# Side-chain swaps in a minibinder for a bacterial CaMKII association-domain protein

The target is a bacterial calcium/calmodulin-dependent protein kinase II association-domain protein.

Target sequence: MKKKSEIEALFEEWNQALQSGDPEKVASLYAPDAVLLPTVSNQVRRNRQEIKEYFQVFLARKPKGSIDWSNIRIFEDIAINSGIYTFELSPPGETPFSVQARYTFVYQWSGERWLIIEHHSSVMPE

Starting binder sequence: QVYFSPEERAIADEVMAAFRAYMRRHPNASPERLRRRLQILLIAVPLSPEQRAELLRRAERAIQ

Computed backbone of the complex, before any changes:
């Protein structure tokens, strides 16, 4: 039985992985063939290795995320979390700043855990 | 002067081109908004802190 609170916990798990500074840990939350459209790169990442490479650079900025607004839908083995989140970035030796973005996470149940299969993130349109 | 390898210079040129395009699309953007845009463009590029600071300094001159 799948609950919205279970999907909310997936964001926090991902956010803790960001804060660990370990890009392999972040990439492990994605399916092997997951697609990431990242907030701050024009390049689509099409598998775990490419996703890991993105996070190798992004995690150097010491991101910490928070949900501003969220809507969760669950369809048997698929869950969708769409909303707005804010990253606080604290790169060493540089002035901290924040980036707000619109996001969609799509998760699929593997039989034992939820994995991210699609992740889209875009800066606010201004 | 801050050194850029040929590969790093190509990245820097693409960032600065994207930044100039943003300035053209937003001719009334405040200096603060322009600085923020460049900070965002620099988040996921494999440049050193010194290299990113140099690009921000170049932008300050262009924003003025």
């Amino acid at each position: 039985m799948k609950k919205k609170s279970e999907i909310e916990a997936l964001f926090e798990e991902w956010n803790q992985a960001l804060q660990s500074g370990d890009p392999e840990k972040v990439a492990s939350l994605y399916a092997p063939d997951a697609v990431l459209l990242p907030t701050v790169s024009n390049q689509v990442r099409r598998n775990r290795q490419e996703i890991k490479e993105y996070f190798q650079v992004f995690l150097a900025r010491k991101p910490k995320g928070s949900i501003d607004w969220s809507n969760i839908r669950i369809f048997e083995d698929i869950a969708i979390n769409s909303g707005i989140y804010t990253f606080e970035l604290s790169p060493p030796g540089e002035t901290p700043f924040s980036v707000q973005a619109r996001y969609t996470f799509v998760y699929q149940w593997s039989g034992e855990r939820w994995l991210i299969i699609e992740h889209h993130s875009s800066v606010m349109p201004e | 002067q801050v050194y850029f390898s040929p590969e790093e210079r190509a990245i820097a040129d693409e960032v600065m081109a994207a930044f100039r395009a943003y300035m053209r699309r937003h001719p009334n953007a405040s200096p603060e908004r322009l600085r923020r845009r460049l900070q965002i463009l620099l988040i996921a590029v494999p440049l050193s802190p010194e290299q990113r600071a140099e690009l921000l300094r170049r932008a300050e001159r262009a924003i003025q």

All structures and outcomes described here are computed predictions, unverified by measurement.

## R33P and R52M

Modeling suggests that, upon swapping in R33P and R52M, the binder loses affinity. In the starting design, R33 in helix 2 rests against target E126, while R52 in helix 3 forms a salt bridge with target E94 despite lying near the positively charged target R61. The mutant cannot be placed reliably on the target. Proline may strain the helix and methionine cannot form the bridge, but their effects are not separable here.

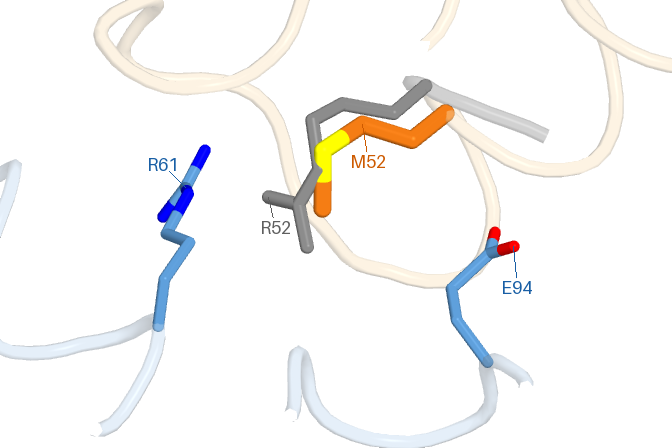
R52M beside target R61 and E94, with the old side chain in gray, the new one in orange and target residues in blue. Only one of the repeated predictions is pictured each time, with dashes for its possible hydrogen bonds; the description keeps to bonds found in a majority of the models.

## I43V

Mutant I43V is annotated as roughly preserving predicted affinity. In helix 2, isoleucine and valine both nestle among target V40, F58, L89 and F97, with a backbone hydrogen bond to target R61. This hydrophobic patch apparently tolerates a slightly smaller branched side chain. Without a gain, I43 stays.

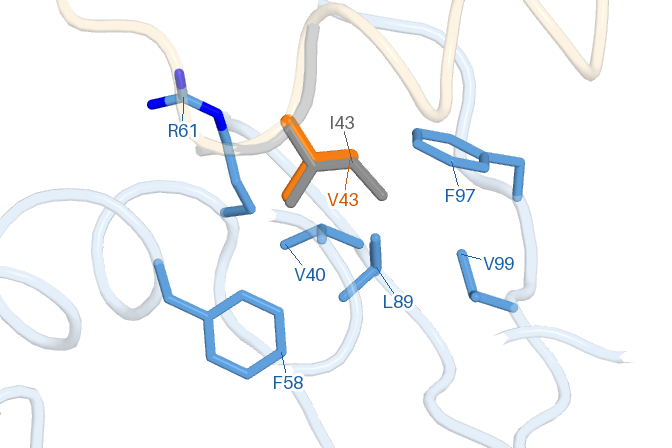
I43V among target V40, F58, R61, L89, F97 and V99.

## R52K

In silico, the R52K mutant's affinity falls far below that of the best design so far, still the starting sequence. No dependable bound arrangement emerges, although lysine retains the positive charge. Pairing with target E94 may require arginine's longer reach and flat guanidinium group. R52 stays.

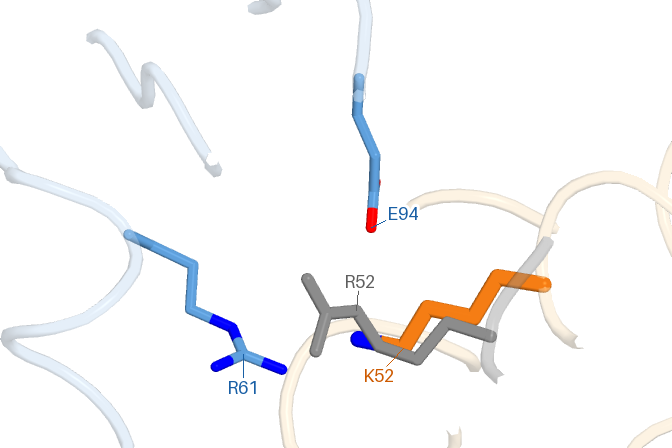
R52K with target R61 and E94.

## R36H

With R36H included, the binder is predicted to outbind the best design so far. Arginine at this helix 2 position only grazes target S98, whereas histidine hydrogen-bonds to that residue's backbone. The compact polar ring probably suits the target strand better than a long, flexible chain. R36H is carried forward.

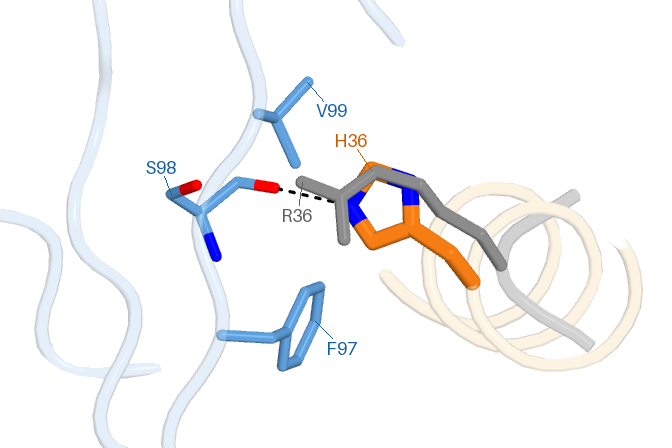
R36H beside target F97, S98 and V99.

## R52Q

R52Q is worth a look because it impairs predicted binding. Arginine lies against target R61 and bridges to E94, while glutamine only hydrogen-bonds to R61. Elsewhere, binder R33 gains a salt bridge with target E126, and binder L42 a backbone hydrogen bond with R61. These gains and the relief of charge repulsion apparently fail to offset the lost E94 pairing, and the swap is dropped.

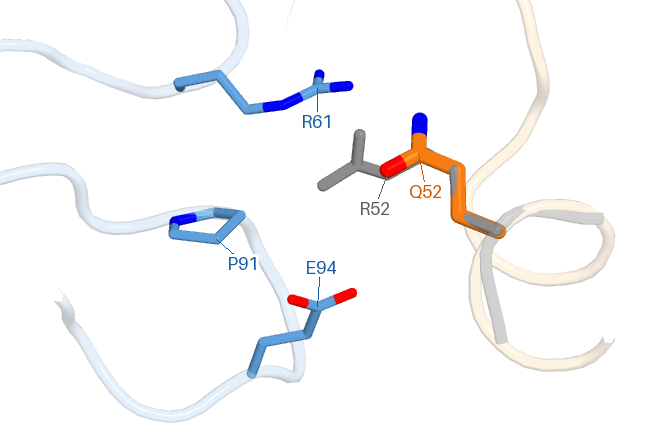
R52Q with target R61, P91 and E94.

## I43F and R52Y

Modeling suggests that, upon introducing I43F and R52Y, the binder loses much of its affinity. The model finds no trustworthy fit to replace the hydrophobic contacts of I43 and the salt bridge of R52. Phenylalanine may crowd a site that accepts valine, though this pair alone cannot show it. Neither swap is kept.

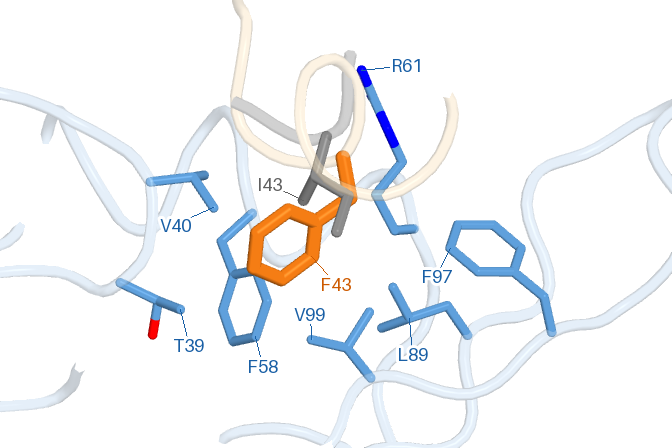
I43F among target T39, V40, F58, R61, L89, F97 and V99.

## R52Y

On its own, R52Y is annotated as lowering predicted affinity and is set aside. Tyrosine leans on target P91 and E94, but this seems a poor substitute for the salt bridge. The loss is milder than in the double mutant, suggesting that I43F adds a penalty there.

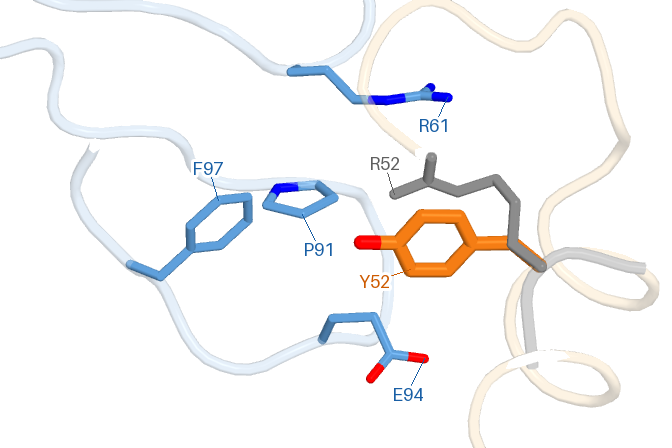
R52Y with target R61, P91, E94 and F97.

## Y22M and R33P

In silico, the affinity of the Y22M and R33P mutant declines relative to the best design so far. Y22 in helix 1 and R33 both brush target E126, and neither replacement keeps a lasting contact with the target. Losing polar groups near that glutamate, or distorting helix 2 with proline, could be responsible. Both original residues stay.

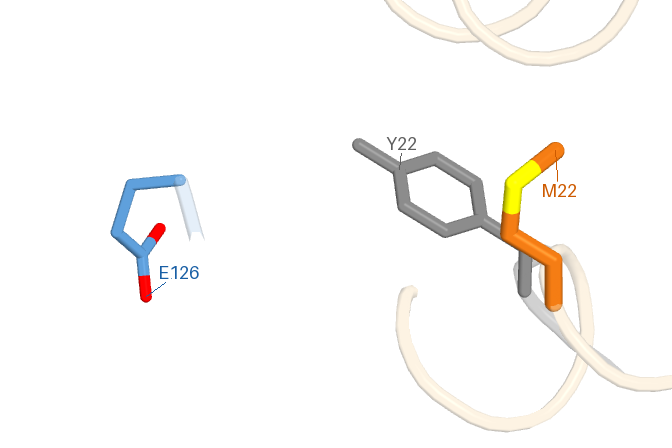
Y22M near target E126.

## R52S

As long as R52S is included, the binder is expected to underperform the best design so far. Serine hydrogen-bonds to target R61 but gives up the bridge to E94, and binder V45 loses its backbone hydrogen bond to R61. As with glutamine, a neutral bond to R61 appears insufficient, so R52 remains.

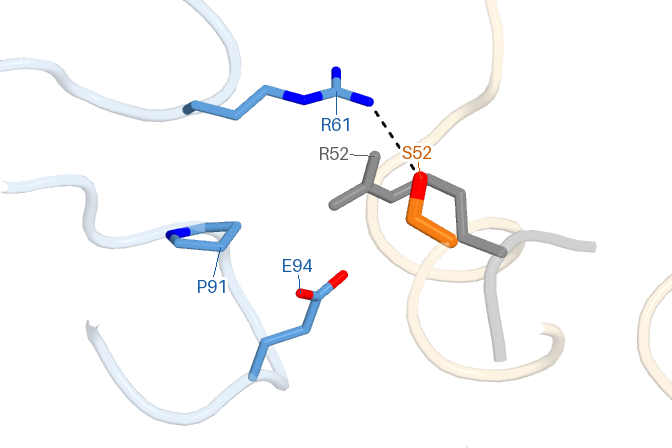
R52S with target R61, P91 and E94.

## Q39F

Q39F merits a look because it severely impairs predicted binding. Glutamine in helix 2 sits against target F97, but with phenylalanine the binding geometry becomes uncertain. A rigid ring may not fit there, even beside an aromatic partner. The swap is discarded.

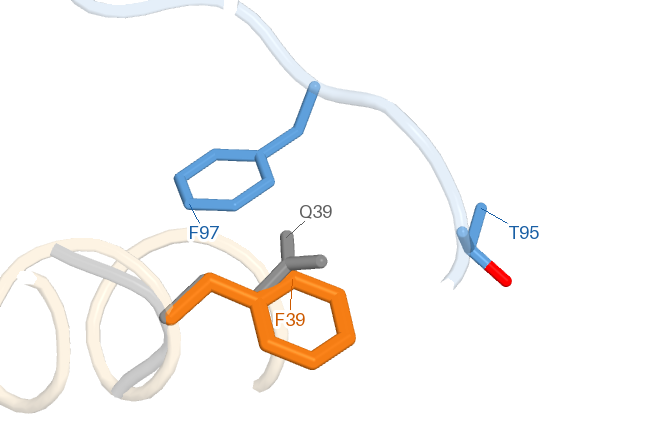
Q39F beside target T95 and F97.

## A44D

Modeling suggests that, upon the A44D swap, the binder gains a great deal of affinity. Alanine, in the loop after helix 2, touches only target V40. Aspartate fits against target V40, S41 and Y54, hydrogen-bonding to the backbone of V40 and S41 and to Y54. Its carboxylate probably satisfies donors that a methyl group cannot.

Elsewhere, binder Y22 gains a hydrogen bond and R33 a salt bridge with target E126, while binder H36 settles against target F97. A44D joins R36H in the best design so far.

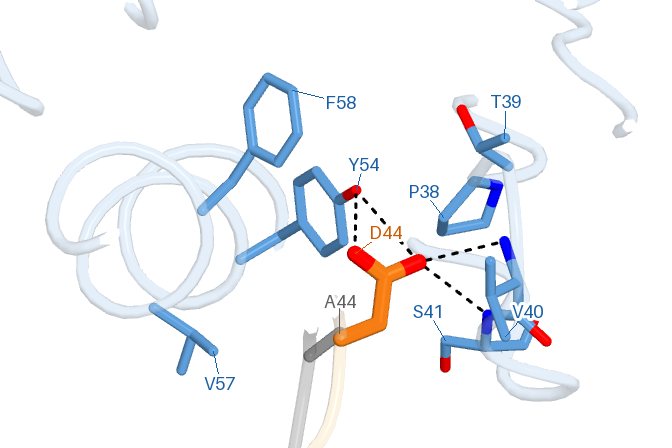
A44D with target P38, T39, V40, S41, Y54, V57 and F58.

## R52E

Mutant R52E is annotated as sharply lowering predicted affinity. Glutamate forms a salt bridge with target R61 but places negative charge beside E94, reversing arginine's arrangement. Binder L42 and I43 pick up contacts, yet hydrogen bonds from binder Y22 to target E126 and from binder Q39 to the target T95 backbone disappear. E94 seems the more valuable partner, and R52 is retained.

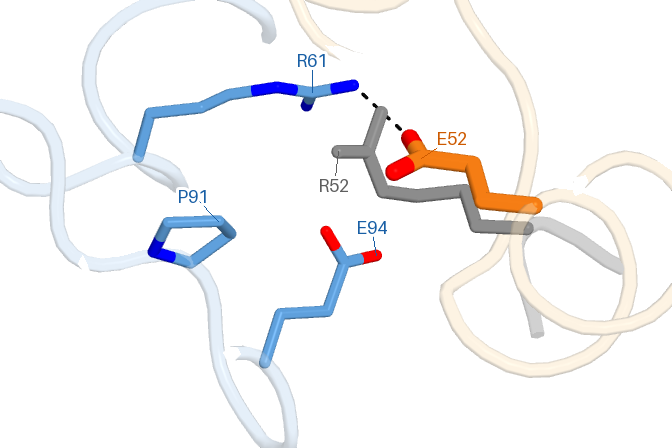
R52E with target R61, P91 and E94.

## Q39M and D44L

In silico, the Q39M and D44L mutant's affinity drops far below that of the best design so far. Methionine keeps the contact with target F97 but loses the hydrogen bond to T95. Leucine extends to target V57 and F58 but forfeits aspartate's hydrogen bonds, and other contacts shift around it. Added hydrophobic contact apparently cannot replace the polar bonds, although each swap's share is unknown. Both are dropped.

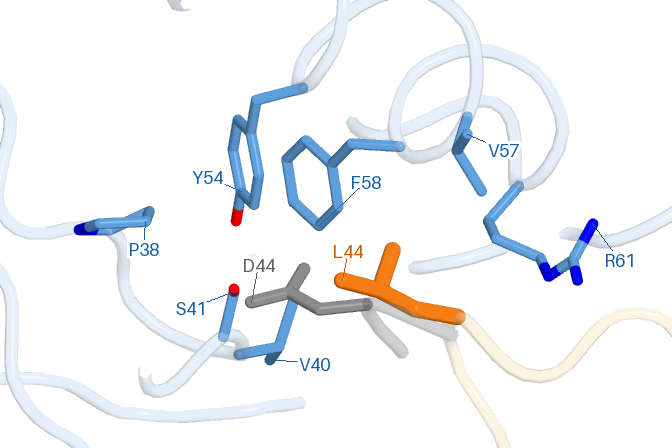
D44L with target P38, V40, S41, Y54, V57, F58 and R61.

## L56R

With L56R included, the binder is predicted to trail the best design so far by a wide margin. Leucine in helix 3 rests against target E94, and arginine makes a salt bridge with it instead. Binder R33 and L42 gain hydrogen bonds, but H36, Q39 and I43 lose contacts with target F97, T95 and V40, respectively. The new bridge may pull helix 2 out of position. L56 stays.

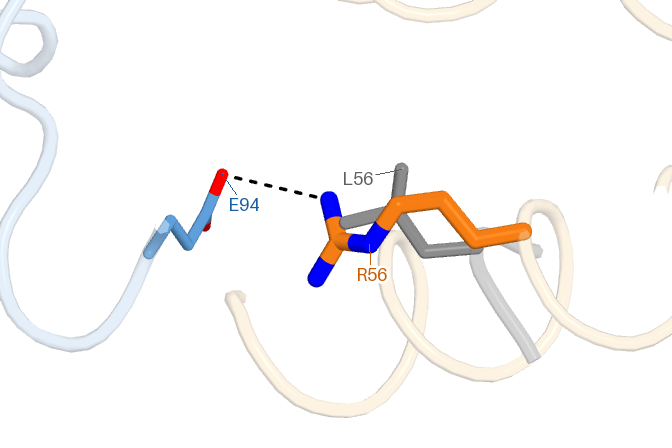
L56R beside target E94.

## L42F and D44A

The pair L42F and D44A is worth examining because it greatly weakens predicted binding. Position 42 in helix 2 goes from skimming target R61 to forming a backbone hydrogen bond with it. Alanine retains only the V40 contact, and binder Y22, Q39 and I43 also lose interactions. Given the earlier A44D result, the reversion probably explains much of the loss, while the effect of L42F is unresolved. Neither is kept.

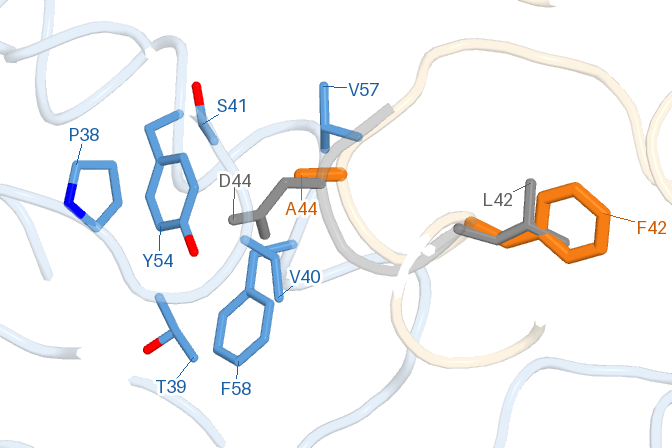
D44A and L42F with target P38, T39, V40, S41, Y54, V57 and F58.

## L38F and E60D

Modeling suggests that, upon adding L38F and E60D, the binder gains affinity. Neither position 38 in helix 2 nor position 60 in helix 3 consistently touches the target, before or after. The contacts therefore do not explain the gain, and neither swap can be credited alone. Both are carried forward.

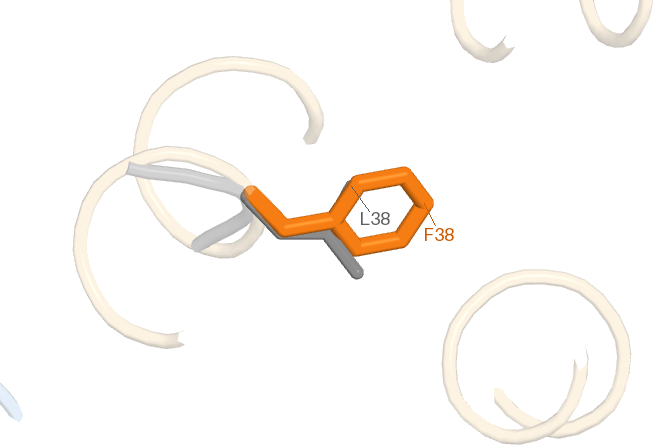
L38F, with no target residue close enough to be drawn.

## Q39L and R52N

The Q39L and R52N mutant is annotated as strongly lowering predicted affinity. Leucine stays against target F97 without bonding to T95, and asparagine loses the E94 bridge, only just reaching R61. Binder L42 gains a backbone hydrogen bond, but I43 loses target F58 and V99, and L56 loses E94. Removing both polar anchors plausibly loosens the surrounding interface. The pair is not adopted.

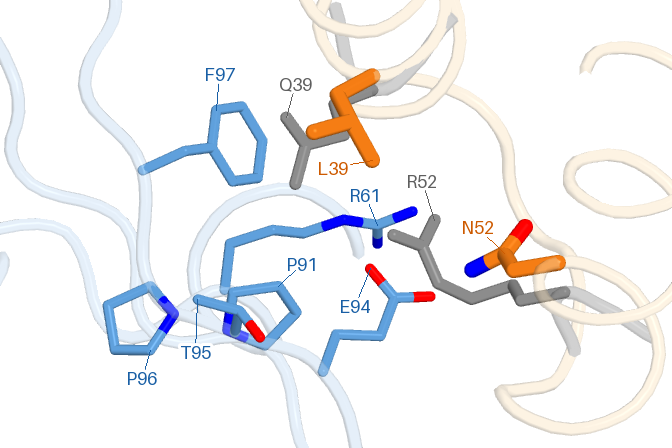
Q39L and R52N with target R61, P91, E94, T95, P96 and F97.

## The final design and what the target favors

The best design overall carries R36H, L38F, A44D and E60D. Its interface is modeled with confidence, and it is predicted to bind far better than the starting design.

Final binder sequence: QVYFSPEERAIADEVMAAFRAYMRRHPNASPERLRHRFQILLIDVPLSPEQRAELLRRADRAIQ

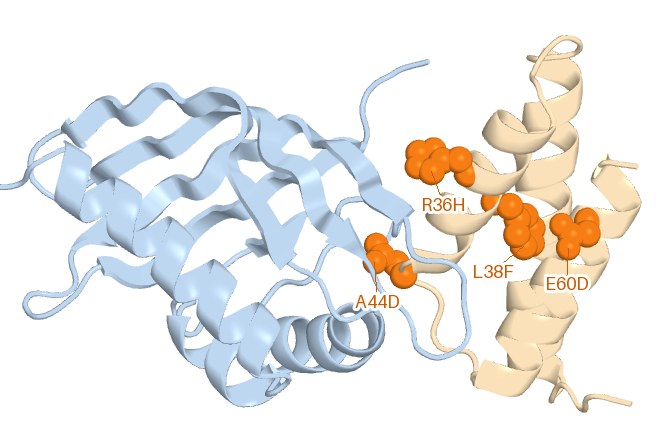
The final complex, with the target in pale blue, the binder in pale orange and side chains that differ from the start as orange spheres.

The predictions favor a hydrophobic center surrounded by well-placed polar groups. Binder position 43 suits isoleucine or valine against target V40, F58, L89 and F97, with neighboring I40 covering V99. The backbones of binder I43 and V45 hydrogen-bond to target R61.

Around this center, the model prefers aspartate at binder position 44 for target V40, S41 and Y54, histidine at 36 for the S98 backbone, and glutamine at 39 for T95 and F97. Target E94 is best served by arginine at 52 with leucine at 56, while binder Y22 and R33 supply polar partners for target E126.

The predictions argue against replacing R52, even with lysine, against arginine at 56, and against phenylalanine at 39. Phenylalanine at 43, proline at 33, and aliphatic replacements for Q39 or D44 also look unfavorable, though that evidence comes largely from paired swaps.